# Nanobody design against Paenibacillus CutC

The target is the copper homeostasis protein CutC from Paenibacillus, possibly a single domain of it.

Target sequence: MILEVIATCAEDAVVAEAHGADRLELVTAVTEGGLTPGIGLVRQVVKSVNIPVHVMVRPHSRSFLYSEADIRTMEEEARAIEDAGAAGIVFGALTADRRIDEAALARILAASGGMNVTFHRAFDELASLPQGLHTLLRRTPG

Starting nanobody (VHH), numbered sequentially along the chain: EVQLVESGGGVVQPGGSLRLSCVASRILFSDSIMAWYRQTPGNQRDWLATIFSSGILAYADSVKGRFTVSRDNAKNTVYLQMNSLRPEDTALYYCRDIIRDYWGQGTLVTVSS

The two are predicted to dock like this:
Amino acid sequence: MILEVIATCAEDAVVAEAHGADRLELVTAVTEGGLTPGIGLVRQVVKSVNIPVHVMVRPHSRSFLYSEADIRTMEEEARAIEDAGAAGIVFGALTADRRIDEAALARILAASGGMNVTFHRAFDELASLPQGLHTLLRRTPG
Amino acid sequence: EVQLVESGGGVVQPGGSLRLSCVASRILFSDSIMAWYRQTPGNQRDWLATIFSSGILAYADSVKGRFTVSRDNAKNTVYLQMNSLRPEDTALYYCRDIIRDYWGQGTLVTVSS
Repeated sequence: MILEVIATCAEDAVVAEAHGADRLELVTAVTEGGLTPGIGLVRQVVKSVNIPVHVMVRPHSRSFLYSEADIRTMEEEARAIEDAGAAGIVFGALTADRRIDEAALARILAASGGMNVTFHRAFDELASLPQGLHTLLRRTPG
Repeated sequence: EVQLVESGGGVVQPGGSLRLSCVASRILFSDSIMAWYRQTPGNQRDWLATIFSSGILAYADSVKGRFTVSRDNAKNTVYLQMNSLRPEDTALYYCRDIIRDYWGQGTLVTVSS
């Protein structure tokens, strides 16, 4: 089990590490559920801590249904985040019928340059709707 | 719980080939999104390739054209065919179920003359 802490600035990132966080999820606009932070903040946080930093890639909060322009923006953000030395990105995208947008995910993975990709909580909650859970995500038999 | 078991690693000379396998248990494999990663000592795991439930494939630039990911849903298995291997491909190779965030234990590949 790891402790992942959401951070929105370098000071909070340092405090989180000092108090035992194993990984950070770096976001801005928490009132919108977390959006892509500015690249300057990403660089500063990566320099300020030794634990892995995963960075939100989410251009807006209107939906998880992204236009081509949105996807191109997310590709550029993923490249910049990788160049900044982040350990991973946090991502999610849906098709109009509320299935995982595999084409978008493929593009983001390719742009991420080998960073780890995880799904963010807001996407998981949307995907857990009865139809969405059955269609989008499979639970592991336990 | 989900178990992912990699196999097929070993020692090969530069320019050689290996085929890695990852067998998944206790999941509905046909809907899974499966990926391969590798790790060298002291470094983070690097993404290499993903095979989607739809059949879409994605590759990292470092392996594009040399590595091929494929799957056999009847056997709950994902494969990584690695050709034209180089010393820098030496690493511990992992498979991952991306959505469920499960990882295998890894299989070691060593490329040396």

Structures here are computed, and each mutation's effect is judged from the predicted interface rather than measured.

## Trial 1: S54N

S54N, in the binder's CDR2, is predicted to destabilize the complex severely. In the starting design, Ser54 hydrogen bonds through both its backbone and its hydroxyl to Glu102, on a helix of the target. With asparagine, the nanobody has no reliable placement at all. Asparagine can also donate hydrogen bonds, but it is longer, so the likely requirement is a small donor held close to the carboxylate. The starting design remains the incumbent, the best design so far.

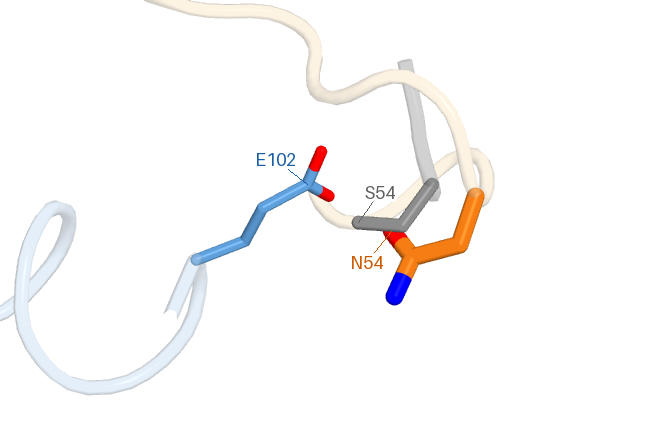
S54N beside target Glu102, with the old side chain in gray, the new one in orange and the target's residues in blue. The close-ups each come from a single predicted structure, whose polar contacts are dashed; the description keeps to bonds found in a majority of the models.

## Trial 2: D31L+S54G

With D31L+S54G, the modelled interface deteriorates sharply. Binder Asp31, in CDR1, has no consistent contact with the target, while glycine at 54 removes the hydroxyl that bonds to target Glu102. Again the prediction finds no dependable pose. Loss of the hydroxyl is a plausible cause, though the leucine may also contribute. Neither mutation is kept.

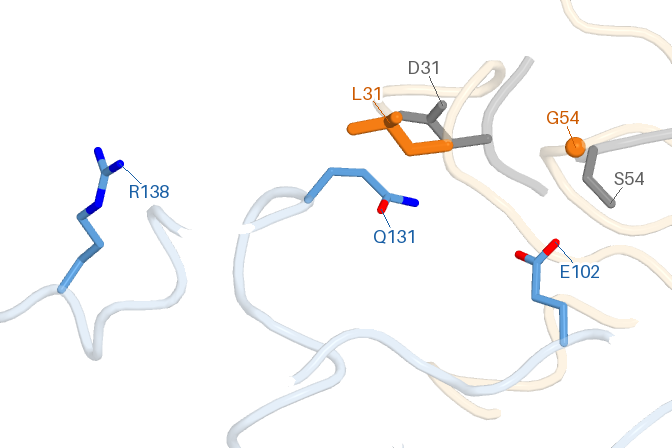
D31L+S54G, with target Glu102, Gln131 and Arg138.

## Trial 3: Y102T

Y102T, in the binder's CDR3, is predicted to be tolerated, with little change either way. Neither the tyrosine nor the smaller threonine makes lasting contact with the target, which suggests that the interface does not depend on this aromatic ring. The incumbent stays.

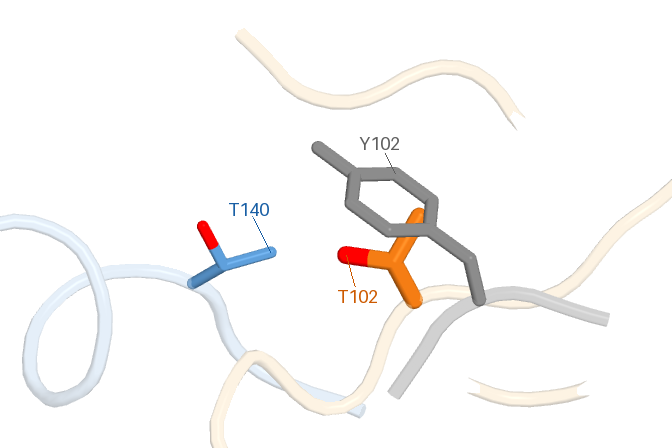
Y102T, with target Thr140.

## Trial 4: S32A

The CDR1 mutation S32A leaves the modelled interface about as good as before. Binder residue 32 has no regular partner on the target, with or without its hydroxyl. Elsewhere, the binder's framework Tyr37 gains a hydrogen bond to target Asn116, but this brings no overall benefit and S32A is not carried forward.

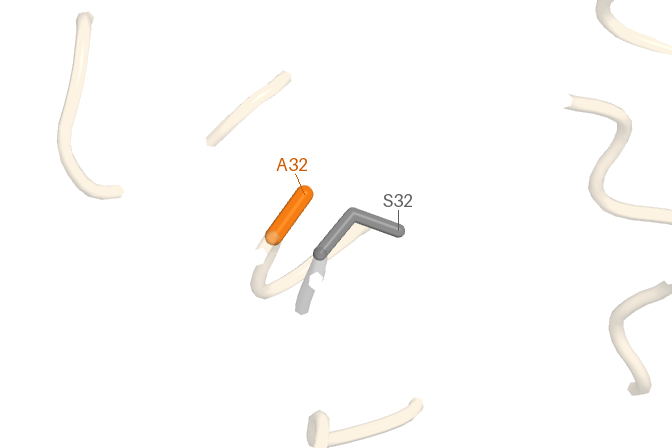
S32A, with no target residue close enough to be drawn.

## Trial 5: I99F+Y102N

Together, the CDR3 mutations I99F+Y102N are predicted to be neutral. Binder Ile99 lies against target Ile100, in a loop, and Phe119, in a strand. The phenylalanine that replaces it keeps only the Ile100 contact, and binder position 102 stays out of the interface as asparagine. The nanobody also shifts, and its Ile33 loses touch with target Glu102. These losses carry no evident cost, but the pair offers no gain and is set aside.

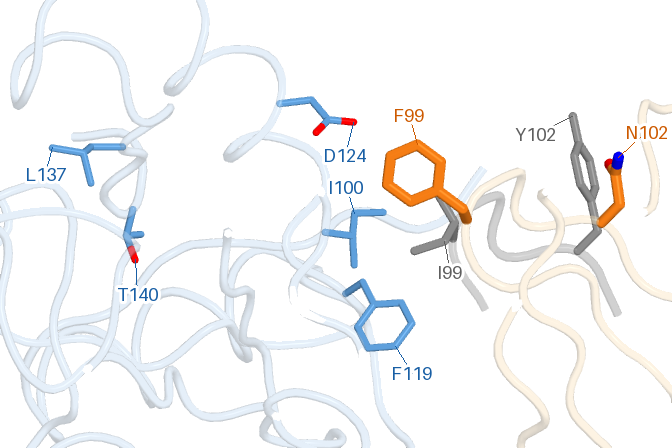
I99F+Y102N, with target Ile100, Phe119, Asp124, Leu137 and Thr140.

## Trial 6: S54Y+Y59I

S54Y+Y59I, both in CDR2, is predicted to be highly damaging. Binder Tyr59 has no persistent target contact to lose, whereas Ser54 is hydrogen bonded to target Glu102. The variant cannot be placed on the target with confidence. Tyrosine retains a hydroxyl, but at the far end of a large ring, probably too distant from the backbone to reproduce the serine's geometry. That reading fits the earlier substitutions at 54, although an effect of Y59I cannot be excluded. The incumbent is unchanged.

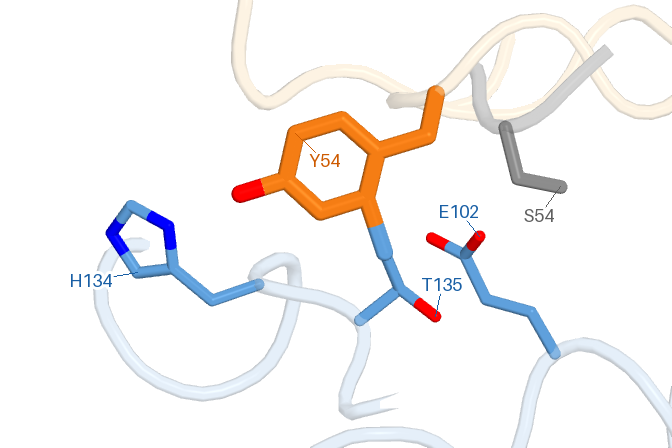
S54Y, with target Glu102, His134 and Thr135.

## Trial 7: Y102R

For Y102R, the prediction is that the complex is neither stabilized nor destabilized to any clear degree. Arginine at this CDR3 position finds no steady partner, just as tyrosine finds none. The pose moves, and the backbone of binder Ser53 picks up a hydrogen bond to target Glu102, without a net benefit. Binder position 102 appears to accept quite different side chains, and Tyr102 is retained.

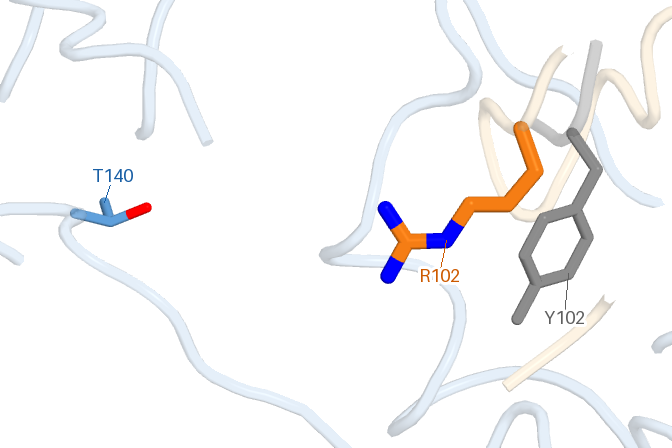
Y102R, with target Thr140.

## Trial 8: A58V+R100G

A58V+R100G is predicted to stabilize the complex. In CDR2, binder Ala58 touches only target Ala106, while valine also reaches Leu109 and Ala110. Its extra methyl groups suit this nonpolar face of the helix, where the short alanines leave room for a branched side chain. In CDR3, binder Arg100 has no consistent contact, and the glycine merely grazes target Arg121. The pose adjusts, and the backbone of binder Ser53 gains a hydrogen bond to target Glu102.

Fuller packing at 58 is an appealing explanation, but removing a positive charge near target Arg121 or loosening CDR3 could also help, and the two mutations are not tested apart. Both enter the new incumbent.

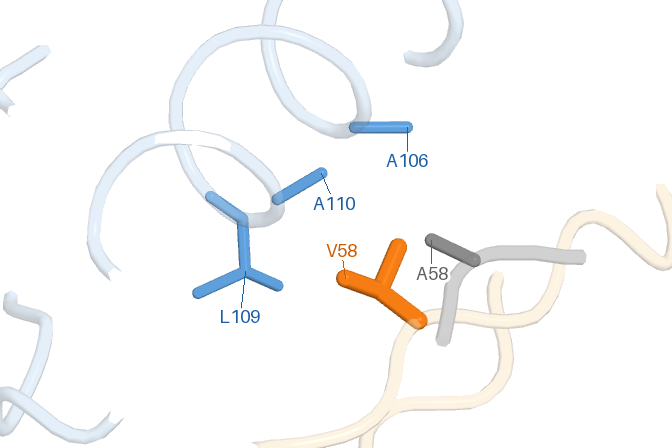
A58V, with target Ala106, Leu109 and Ala110.

## Trial 9: I56T

The modelled interface deteriorates greatly with I56T. Binder Ile56, in CDR2, rests against target Glu102 and Ala103, and the smaller, more polar threonine holds neither contact. The damage extends along the loop: binder Ser53 loses its backbone hydrogen bond to Glu102, and Ser54 loses both its backbone and side-chain bonds to that residue. The isoleucine's nonpolar bulk may therefore brace CDR2 so that the serines can meet the glutamate. Ile56 stays.

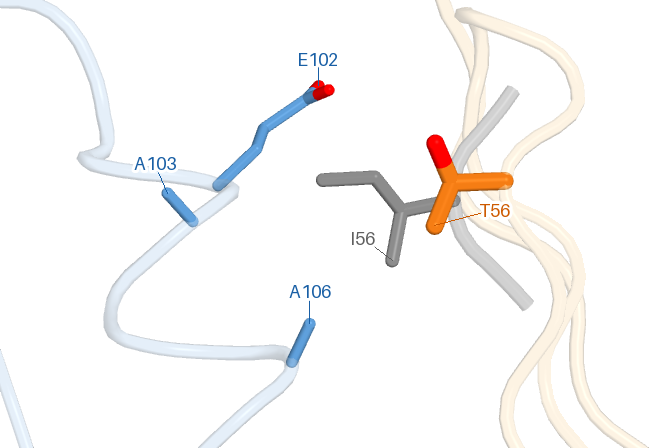
I56T, with target Glu102, Ala103 and Ala106.

## Trial 10: I33F+R96I

I33F+R96I is predicted to destabilize the complex. In the incumbent, CDR1 Ile33 touches target Phe119, and phenylalanine extends this to Ile100 and Glu102. In CDR3, however, Arg96 hydrogen bonds to the backbone of target Val117, and isoleucine leaves that contact unreplaced. The pose shifts, and binder Ser53 loses its backbone bond to Glu102.

Arginine's long reach and hydrogen-bond donors suit an exposed strand backbone, and isoleucine offers neither. Their loss may outweigh the added packing, or the new ring may itself displace the binder. The pair is dropped.

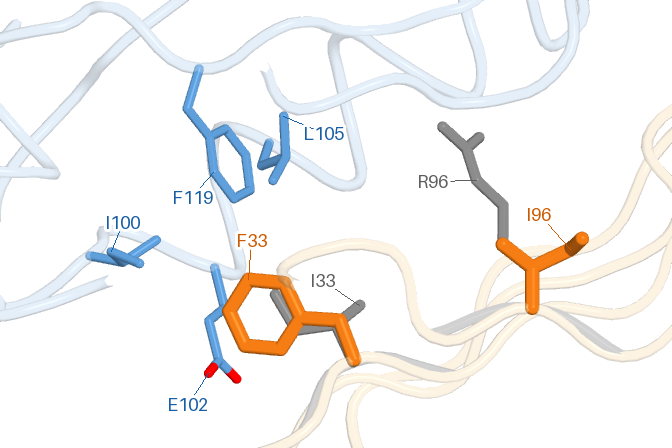
I33F+R96I, with the old binder laid onto the new pose and target Ile100, Glu102, Leu105 and Phe119 drawn.

## Trial 11: S53A

S53A is predicted to be tolerated, performing about as well as the incumbent. Binder Ser53 engages target Glu102 through both backbone and side chain, and alanine preserves the backbone bond. The nanobody moves, and its Tyr37 comes to rest against target Asn116. The hydroxyl at 53 thus seems dispensable, in contrast to its neighbour at 54. With no improvement, Ser53 is kept.

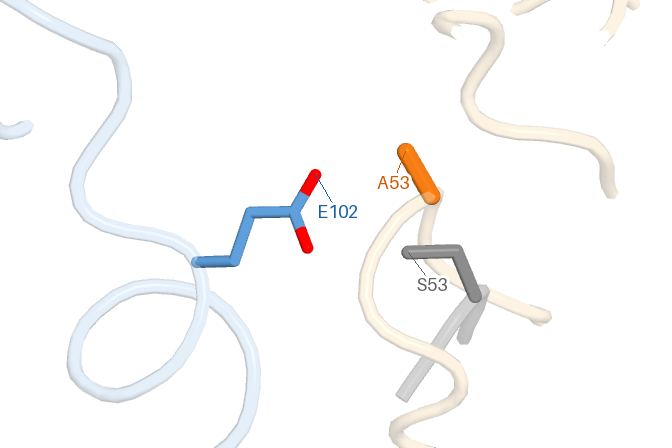
S53A, with target Glu102.

## Trial 12: I98M

In CDR3, I98M is predicted to be advantageous. Binder Ile98 contacts target Phe119, and methionine keeps that contact while reaching Val117 on the same strand. Being longer, unbranched and flexible, it can probably settle along this hydrophobic surface in a way that isoleucine cannot. I98M joins A58V+R100G in the incumbent.

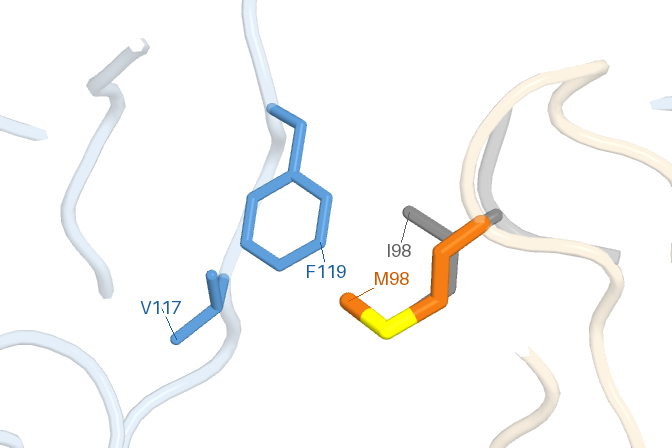
I98M, with target Val117 and Phe119.

## Trial 13: F52D+S53R

The CDR2 pair F52D+S53R is predicted to destabilize the complex drastically. Binder Phe52 covers target Glu102, Leu105, Ala106, Leu109 and Phe119, and Ser53 hydrogen bonds to Glu102. No credible binding pose survives the change. Aspartate would put a negative charge against a mostly nonpolar patch and beside a glutamate, while arginine might crowd the loop despite its complementary charge. Either could be responsible, and neither is adopted.

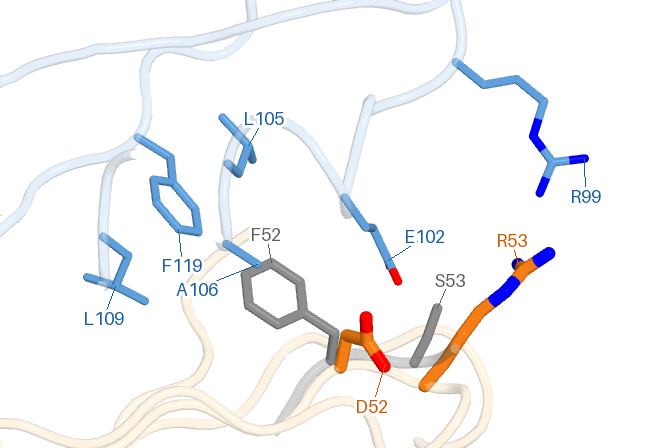
F52D+S53R laid onto the earlier design's pose, with target Arg99, Glu102, Leu105, Ala106, Leu109 and Phe119.

## Trial 14: F52L

With F52L, the modelled interface improves. Leucine keeps the phenylalanine's contacts with target Glu102, Leu105 and Ala106 but gives up Leu109 and Phe119. Around it, binder Ile33 gains contact with target Ile100 and Leu105, and binder Tyr37 with target Asn116. Meanwhile, binder Ile56 parts from target Ala103, and binder Met98 from target Phe119.

One inference is that the ring is bulkier than this site needs, and that a smaller side chain lets neighbours such as Ile33 close in. F52L is carried into the incumbent.

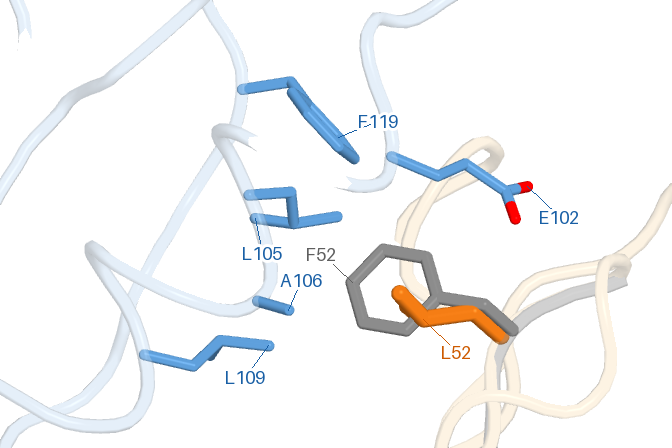
F52L, with target Glu102, Leu105, Ala106, Leu109 and Phe119.

## Trial 15: M98F

M98F is predicted to be severely damaging. Binder Met98 now touches only target Val117, and phenylalanine adds Leu105 and Phe119. Binder Ile99 also gains contact with Phe119. However, binder Ile33 loses target Leu105, and framework Gln44 loses target Pro52.

The contacts do not readily explain so large a decline. Possibly the rigid ring competes with Ile33 for space and unsettles the fit, where a flexible methionine can adapt. Met98 remains.

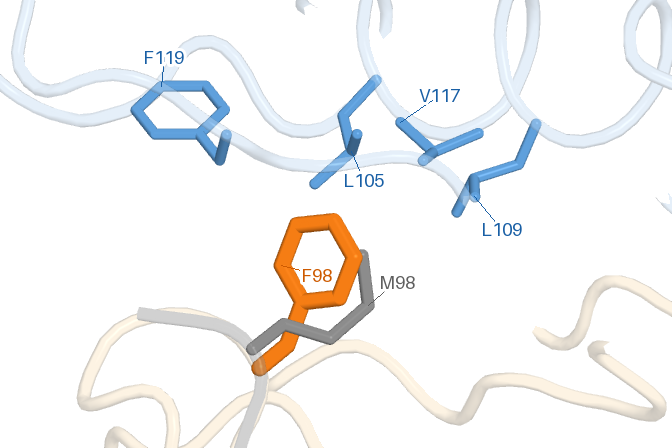
M98F, with target Leu105, Leu109, Val117 and Phe119.

## Trial 16: L52G

L52G is predicted to be tolerated, with no clear change from the incumbent. Binder Leu52 sits against target Glu102, Leu105 and Ala106, whereas glycine only brushes Glu102. Binder Ile56 gains contact with target Glu102 and Ala103, which may compensate. This suggests that the benefit of F52L comes more from removing the ring than from leucine's own packing. Leu52 is retained.

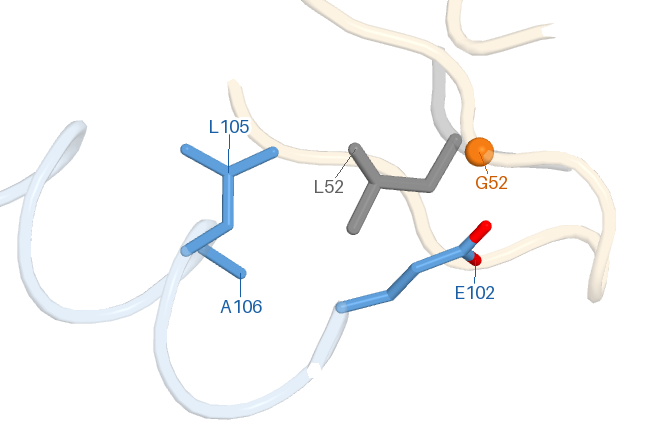
L52G, with target Glu102, Leu105 and Ala106.

## The final design

The best design overall carries F52L+A58V+I98M+R100G. Its interface is modelled with confidence, and it is predicted to be far better than the starting nanobody.

Final sequence: EVQLVESGGGVVQPGGSLRLSCVASRILFSDSIMAWYRQTPGNQRDWLATILSSGILVYADSVKGRFTVSRDNAKNTVYLQMNSLRPEDTALYYCRDMIGDYWGQGTLVTVSS

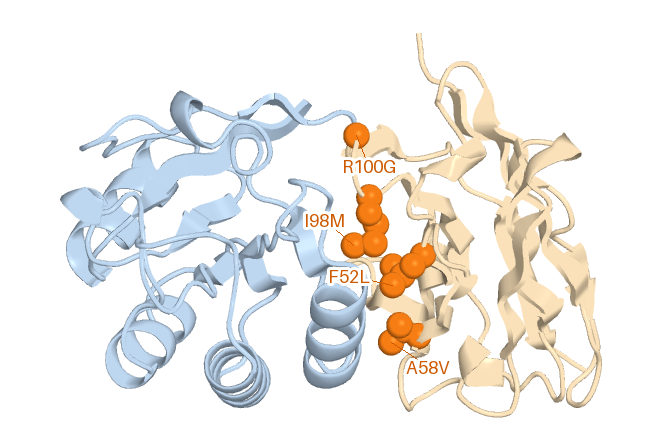
The whole final complex, with the target in pale blue, the binder in pale orange and the side chains that differ from the start as orange spheres.

## What the predictions favor against CutC

At target Glu102, the predictions favor a compact CDR2 loop that offers backbone and side-chain hydrogen bonds. Binder Ser54 and a bulky nonpolar residue at 56, here isoleucine, appear central. Position 53 can be serine or alanine.

The helix face of target Leu105, Ala106, Leu109 and Ala110 suits nonpolar side chains of moderate size. Binder Ile33, Leu52 and Val58 cover it, helped by Thr50 and framework Trp47, which also forms a backbone hydrogen bond with target Gly114. Position 52 does better without the phenylalanine ring and accepts even glycine. Val58 is supported only in combination with Gly100.

The target strand from Asn116 to Phe119 takes both polar and nonpolar partners. Binder Arg96 hydrogen bonds to Asn116, Thr118 and the Val117 backbone, with Tyr37 also bonding to Asn116. A flexible methionine at 98 is favored against Val117, while binder Ile33 covers target Phe119 and, with Ile99, the nearby target Ile100.

The predictions argue against replacing binder Ser54, placing threonine at 56 or phenylalanine at 98, and making either F52D+S53R or I33F+R96I. Changes at binder positions 32 and 102 offer little. Across the interface, side chains that fit together are favored over those that simply touch more of the target.